Target, a reverse transcriptase zinc-binding domain-containing protein from Triticeae: RNMLKRRHFHVGDNIETCVLCIAHEEETIDHLIFNCPFSQTCWSKIGISYNSGISQIEATIRAKEIYSGRLFFEIFTITAWNIWKERNNFIFNQINPSYRAWLERTKVDLTWLRYRVSPDVSDYITSFVNSL

Starting binder: PRREEILRILRRFVRFLRRITEDGEELSEEEETDDIRLFLEVMKEGGSSSDDVYEEFQDVLDDFIRPERRR

Structure prediction before any mutation:
Amino acid sequence: RNMLKRRHFHVGDNIETCVLCIAHEEETIDHLIFNCPFSQTCWSKIGISYNSGISQIEATIRAKEIYSGRLFFEIFTITAWNIWKERNNFIFNQINPSYRAWLERTKVDLTWLRYRVSPDVSDYITSFVNSL
Amino acid sequence: PRREEILRILRRFVRFLRRITEDGEELSEEEETDDIRLFLEVMKEGGSSSDDVYEEFQDVLDDFIRPERRR
């Protein structure tokens, strides 16, 4: 691979350490969902920019302000939810987080959302999912 | 006692999602801030909960996302 560290989003200590930090409740959840390298890769893919070093509420408000597309809260929620599923699979089922699994689940969830929205929003979702 | 509070919060959050998704409702700045807080509270509380709460939490959110897949 291009990186000699056998990347699983990052072979270095940060990615694997971040997943292992789940026992530290409040900081762990904020870090796992938003700030760890695995999660940052997911947010970057979906097109939502999160700032580190500020509160999670403040970072989310800024991300909403920067976000130029439609359906911010829906995309944000589905993205965060599927990151959370990866974390829970690790904690409860000892399944390591997988970016590929996260991406596929997120695309499927967004595609299902099409059945809850108007035709023009459904077309937007289709284009958005195709760009992933 | 904590379980029921978490589930109540989750159901409030799902109702919020349905309003903005299905009805196309626009939010004021205060509503956006409140809804962000609600979502973060839901994620934090769900992440700290027992397997039973996690499963019901997962079912509630999955029902919003994929209603045809519920039994």

Binding was never measured, and all structures and outcomes here are computed predictions.

Trial 1 made the edit I65L in the binder's third helix, where I65 lay against target I78 and D109. The variant scored below the starting design and could not be placed reliably on the target. Leucine is the same size as isoleucine, so side-chain shape may have mattered.

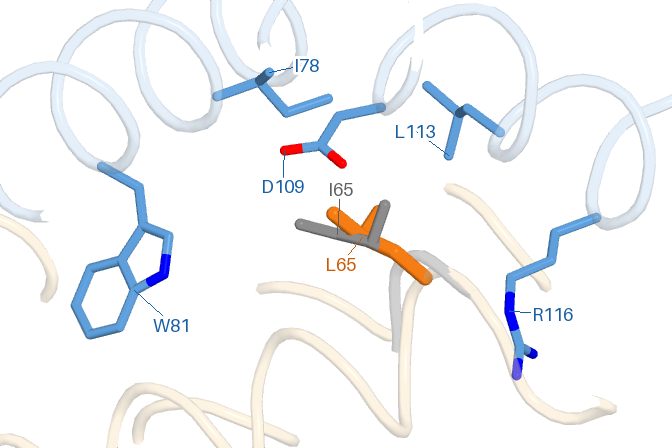
I65L near target I78 and D109, with the old side chain gray, the new one orange and target residues blue. The close-ups each come from a single predicted structure, whose polar contacts are dashed; the text follows the consensus of the predictions, so the two can differ.

Trial 2 combined T21Q, E22W and I36F. Binder T21 had hydrogen-bonded to target E74, E22 had formed a salt bridge with target R116, and I36 had touched target T60, I61 and F73. The set was computed to be unfavorable. No dependable binding arrangement emerged, perhaps because of the added bulk, though no single edit could be blamed.

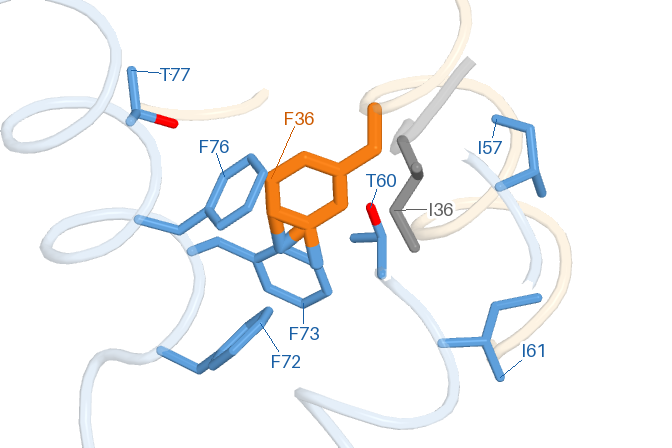
I36F among target T60, I61 and F73.

Trial 3, E32D, shortened a second-helix residue that paired with target K64 and touched target F73. The score was essentially unchanged, and the edit was not kept. Aspartate preserved both contacts, suggesting that either acid could reach the lysine.

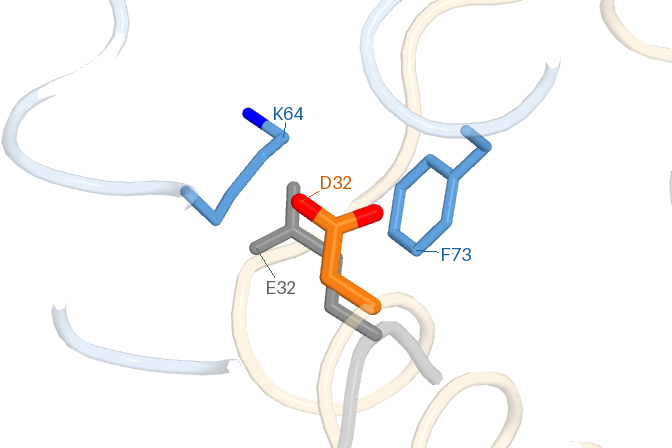
E32D beside target K64 and F73.

Trial 4 joined E32L, I65K and E68S. On the target, the first position had contacted K64 and F73, the second I78 and D109, and the third W112. This design was inferior by the score, and its placement was uncertain. Removing a salt bridge and putting charge near a hydrophobic residue were both possible causes.

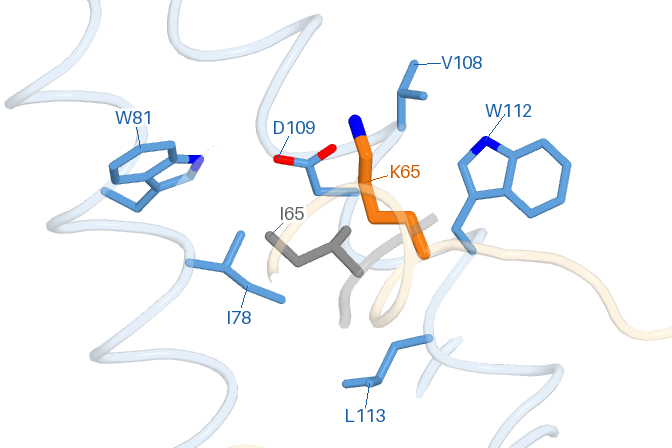
I65K laid onto the earlier design's pose, near target I78, D109 and W112.

Trial 5, I65F, replaced the isoleucine next to target I78 and D109. It scored about level with the starting design, which was retained. The ring still reached target I78, but the binder lost its hydrogen bond to target E74 and salt bridge to target R116. The contacts did not explain why phenylalanine fared better than leucine.

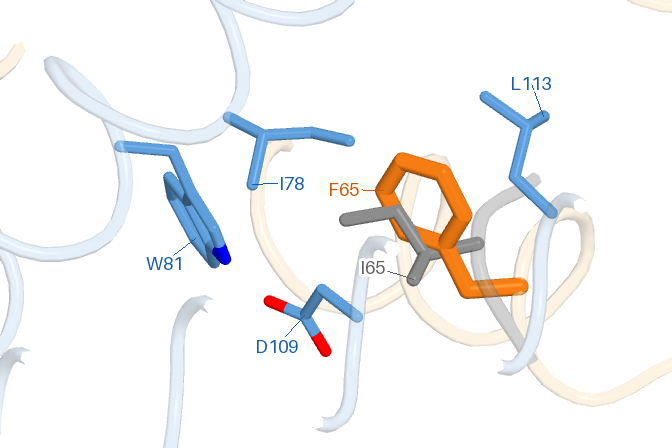
I65F with target I78, W81, D109 and L113.

Trial 6 introduced D51P in the third helix, where aspartate rested on target F92. The edit was predicted to boost binding and was carried forward. Proline made no consistent target contact in this model, while binder M43 gained one with target I29. Removing a charge beside an aromatic ring, or stiffening the backbone, may have helped.

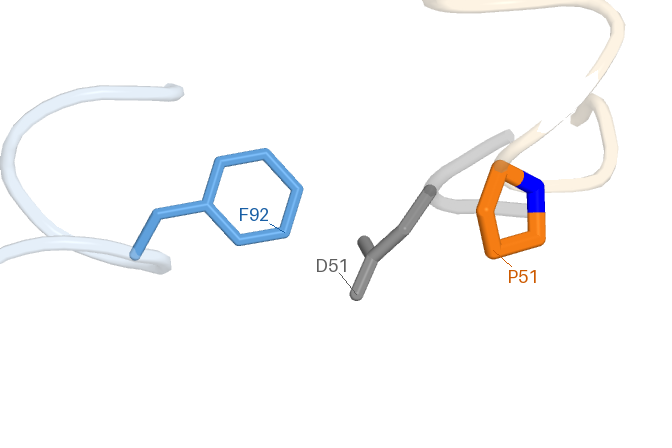
D51P beside target F92.

Trial 7, Y54L, changed a tyrosine that spanned target W84, N88 and F92. It scored below the best design so far. Of those three residues, leucine reached only W84, so the broad ring was probably needed to cover this patch.

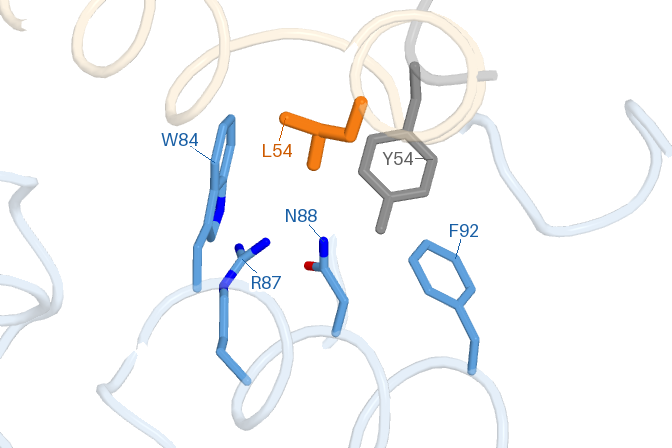
Y54L facing target W84, N88 and F92.

Trial 8 brought together R18Y, F39Y and I65D. Binder R18 had been near target R116, F39 against target F76, T77 and A80, and I65 against target I78 and D109. The combination was computed to be highly unfavorable and gave no trustworthy model of the complex. Repulsion between the new aspartate and target D109 was one possible contributor.

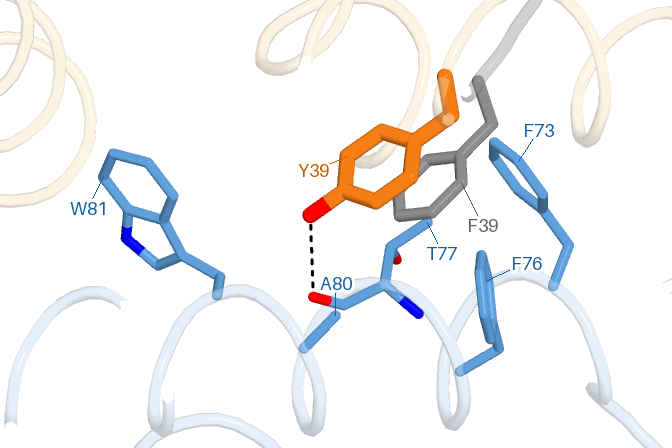
F39Y among target F73, F76, T77 and A80.

Trial 9 made F39Y alone, adding a hydroxyl to the ring that met target F76, T77 and A80. It was predicted to diminish binding. Tyrosine held all three contacts, although binder M43 lost target I29. The hydroxyl was probably a poor match for this largely nonpolar site.

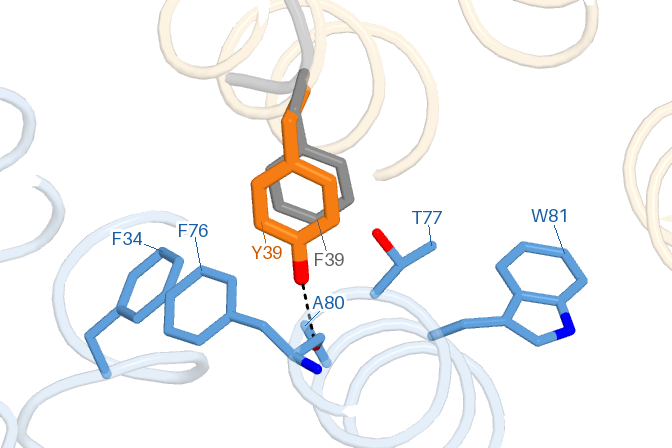
F39Y with target F34, F76, T77 and A80.

Trial 10 combined M43K, L61M and R70H. Binder M43 had touched target I29, W81 and W84, L61 had touched target W81, and R70 had no regular partner. The variant scored far below the best design so far, with no reliable placement. Burying lysine among hydrophobic residues was a plausible cause, but that edit was not isolated.

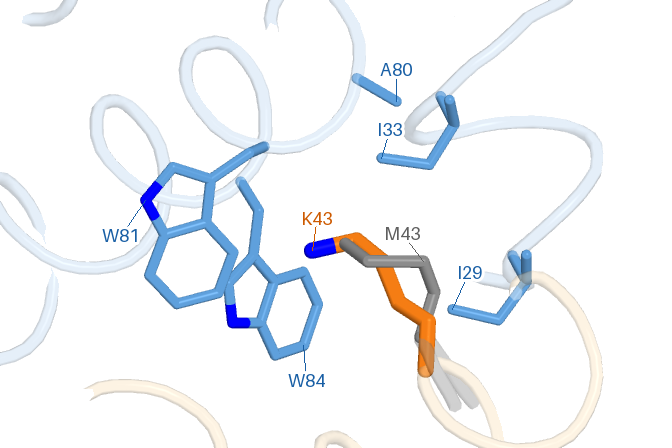
M43K near target I29, W81 and W84.

Trial 11, R18K, exchanged one positive residue for another near target R116. It was computed to be roughly neutral and was not adopted. Lysine remained close to that arginine, so any repulsion presumably persisted.

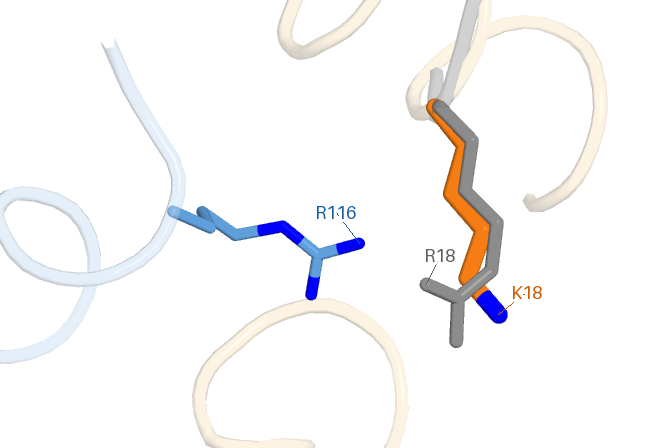
R18K beside target R116.

Trial 12 made T21V, F57M and L61M. Binder T21 had hydrogen-bonded to target E74, F57 had lain on target W81 and W84, and L61 on target W81. The result was far superior by the score, and all three edits were kept. Valine touched target E74 without the hydrogen bond, both methionines retained the tryptophan contacts, and binder M43 gained a backbone hydrogen bond to target W84. Flexible side chains may have fitted the tryptophans better, although the credit could not be divided.

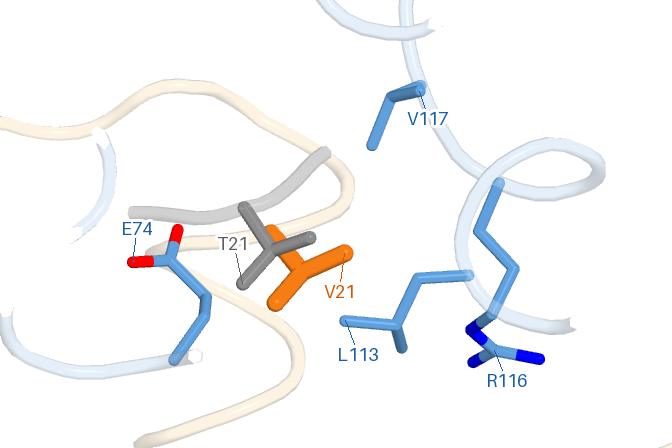
T21V near target E74, L113 and R116.

Trial 13, G46L, added a side chain where the second helix only grazed target W84. Predicted binding was sharply diminished. Leucine settled against that tryptophan, but the backbone hydrogen bond to it from binder M43 disappeared. Glycine may have allowed the helix a closer approach.

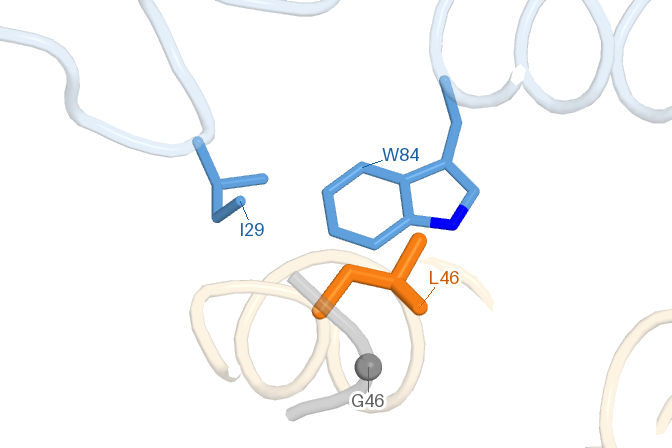
G46L with target I29 and W84.

Trial 14, M61R, replaced a methionine lying on target W81. It was inferior by the score to the best design so far. Arginine kept that contact and added a salt bridge to target D109, while binder M43 lost its hydrogen bond to target W84. The new ion pair may not have repaid the cost of partly burying a charge.

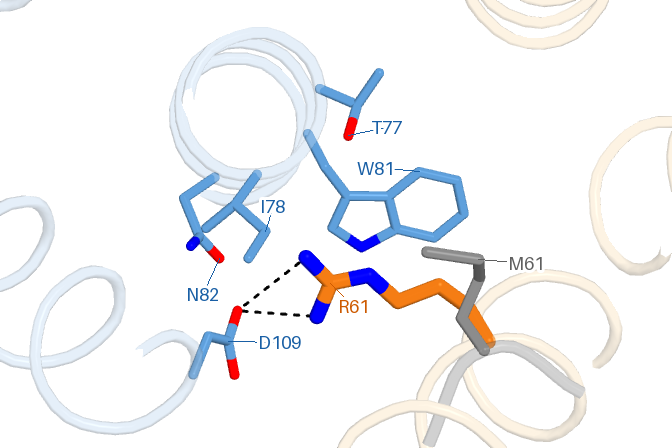
M61R near target W81 and D109.

Trial 15 made M43L, at a position touching target I33 and W84. The edit was computed to be favorable and joined the best design so far. Leucine contacted target W81 and W84 and preserved the backbone hydrogen bond to the latter. Its compact, branched shape probably suited the tryptophan pair.

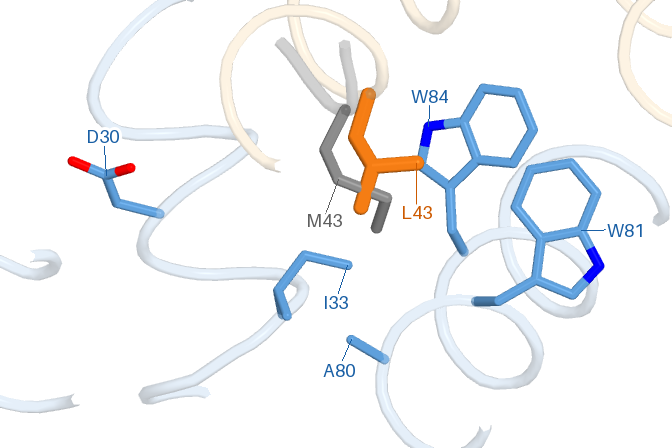
M43L among target I33, W81 and W84.

Trial 16 repeated G46L on the updated design, where glycine still only brushed target W84. It scored far below the best design so far. The new leucine met target W81 and W84 and made a backbone hydrogen bond to W84, but binder F39 and L43 both lost target W81. In both backgrounds, bulk here seemed to disturb neighboring interactions.

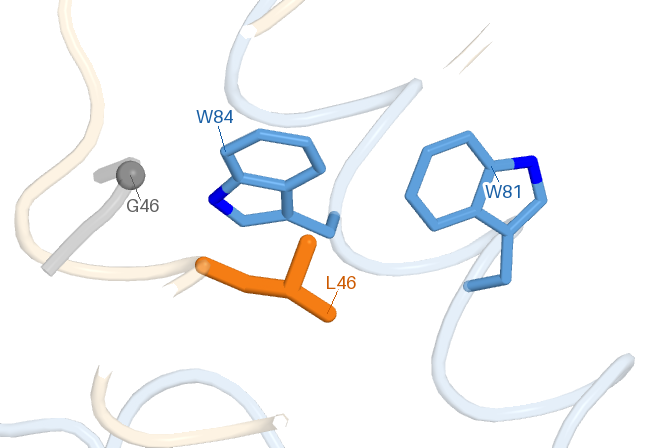
G46L beside target W81 and W84.

Trial 17 combined I36L, F39W and G47R. Binder I36 had touched target T60 and F73, F39 had touched target T77, A80 and W81, and G47 had made a backbone hydrogen bond to target R87. Together the edits were predicted to diminish binding. Leucine and tryptophan reached target F76 and arginine reached target E27, but binder F13 and L17 lost target F73. Crowding may have shifted the helices, with no one edit clearly responsible.

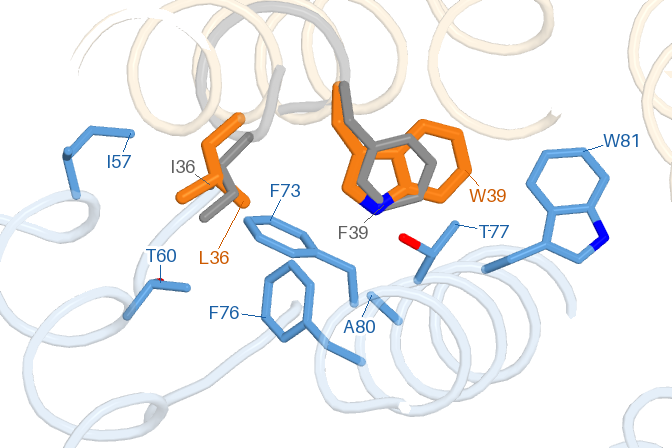
I36L and F39W with target T60, F73, F76 and W81.

Trial 18, I20P, changed a first-helix residue resting on target F73. It was computed to be strongly unfavorable. Proline had no lasting target contact, and binder E22 lost its salt bridge to target R116. Lacking an amide hydrogen, proline probably distorted the helix as well as removing a hydrophobic contact.

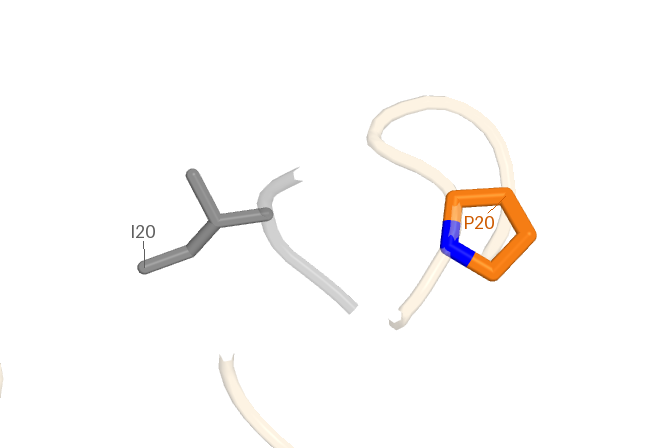
I20P with the old binder laid onto the new pose and no target residue close enough to draw.

Trial 19, F39V, shrank the residue lying against target T77, A80 and W81. The variant was far inferior by the score. Valine touched only target F76, and binder Y54 lost its contacts with target K85. Valine was likely too small to fill the site.

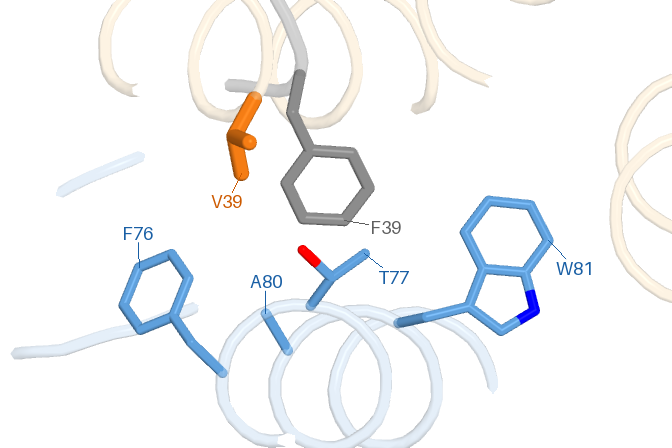
F39V among target F76, T77, A80 and W81.

The best design overall carried T21V, M43L, D51P, F57M and L61M, and scored far above the start: PRREEILRILRRFVRFLRRIVEDGEELSEEEETDDIRLFLEVLKEGGSSSPDVYEEMQDVMDDFIRPERRR

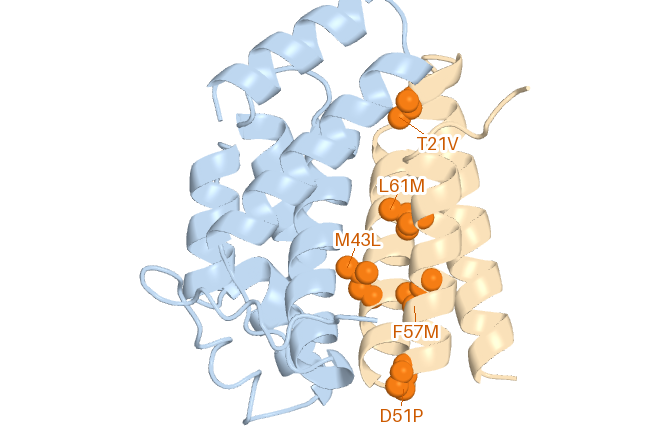
The final complex, with the target pale blue, the binder pale orange and side chains that differ from the start as orange spheres.

The predictions favored a binder that covered the target's aromatic residues with well-fitted hydrophobic side chains. Binder F13, L17, I20 and I36 gathered around target F73. Binder position 39 did best as phenylalanine, against target T77, A80 and W81. Target W81 and W84 were suited by binder L43 and apparently by M57 and M61, whose benefit was seen only together with V21. Tyrosine was preferred over leucine at binder position 54, and proline over aspartate at 51, both near target F92 in the final model. Binder E22 and E32 supplied salt bridges to target R116 and K64, and binder position 65 accepted isoleucine or phenylalanine, though leucine scored lower.

On the binder, the predictions disfavored bulk at G46, proline at 20, a hydroxyl or a small side chain at 39, and positive charge at 61. Charge at 43 or 65 was also suspect, though tried only in combinations. Added contacts often failed to help when existing ones around the target's two tryptophans were lost.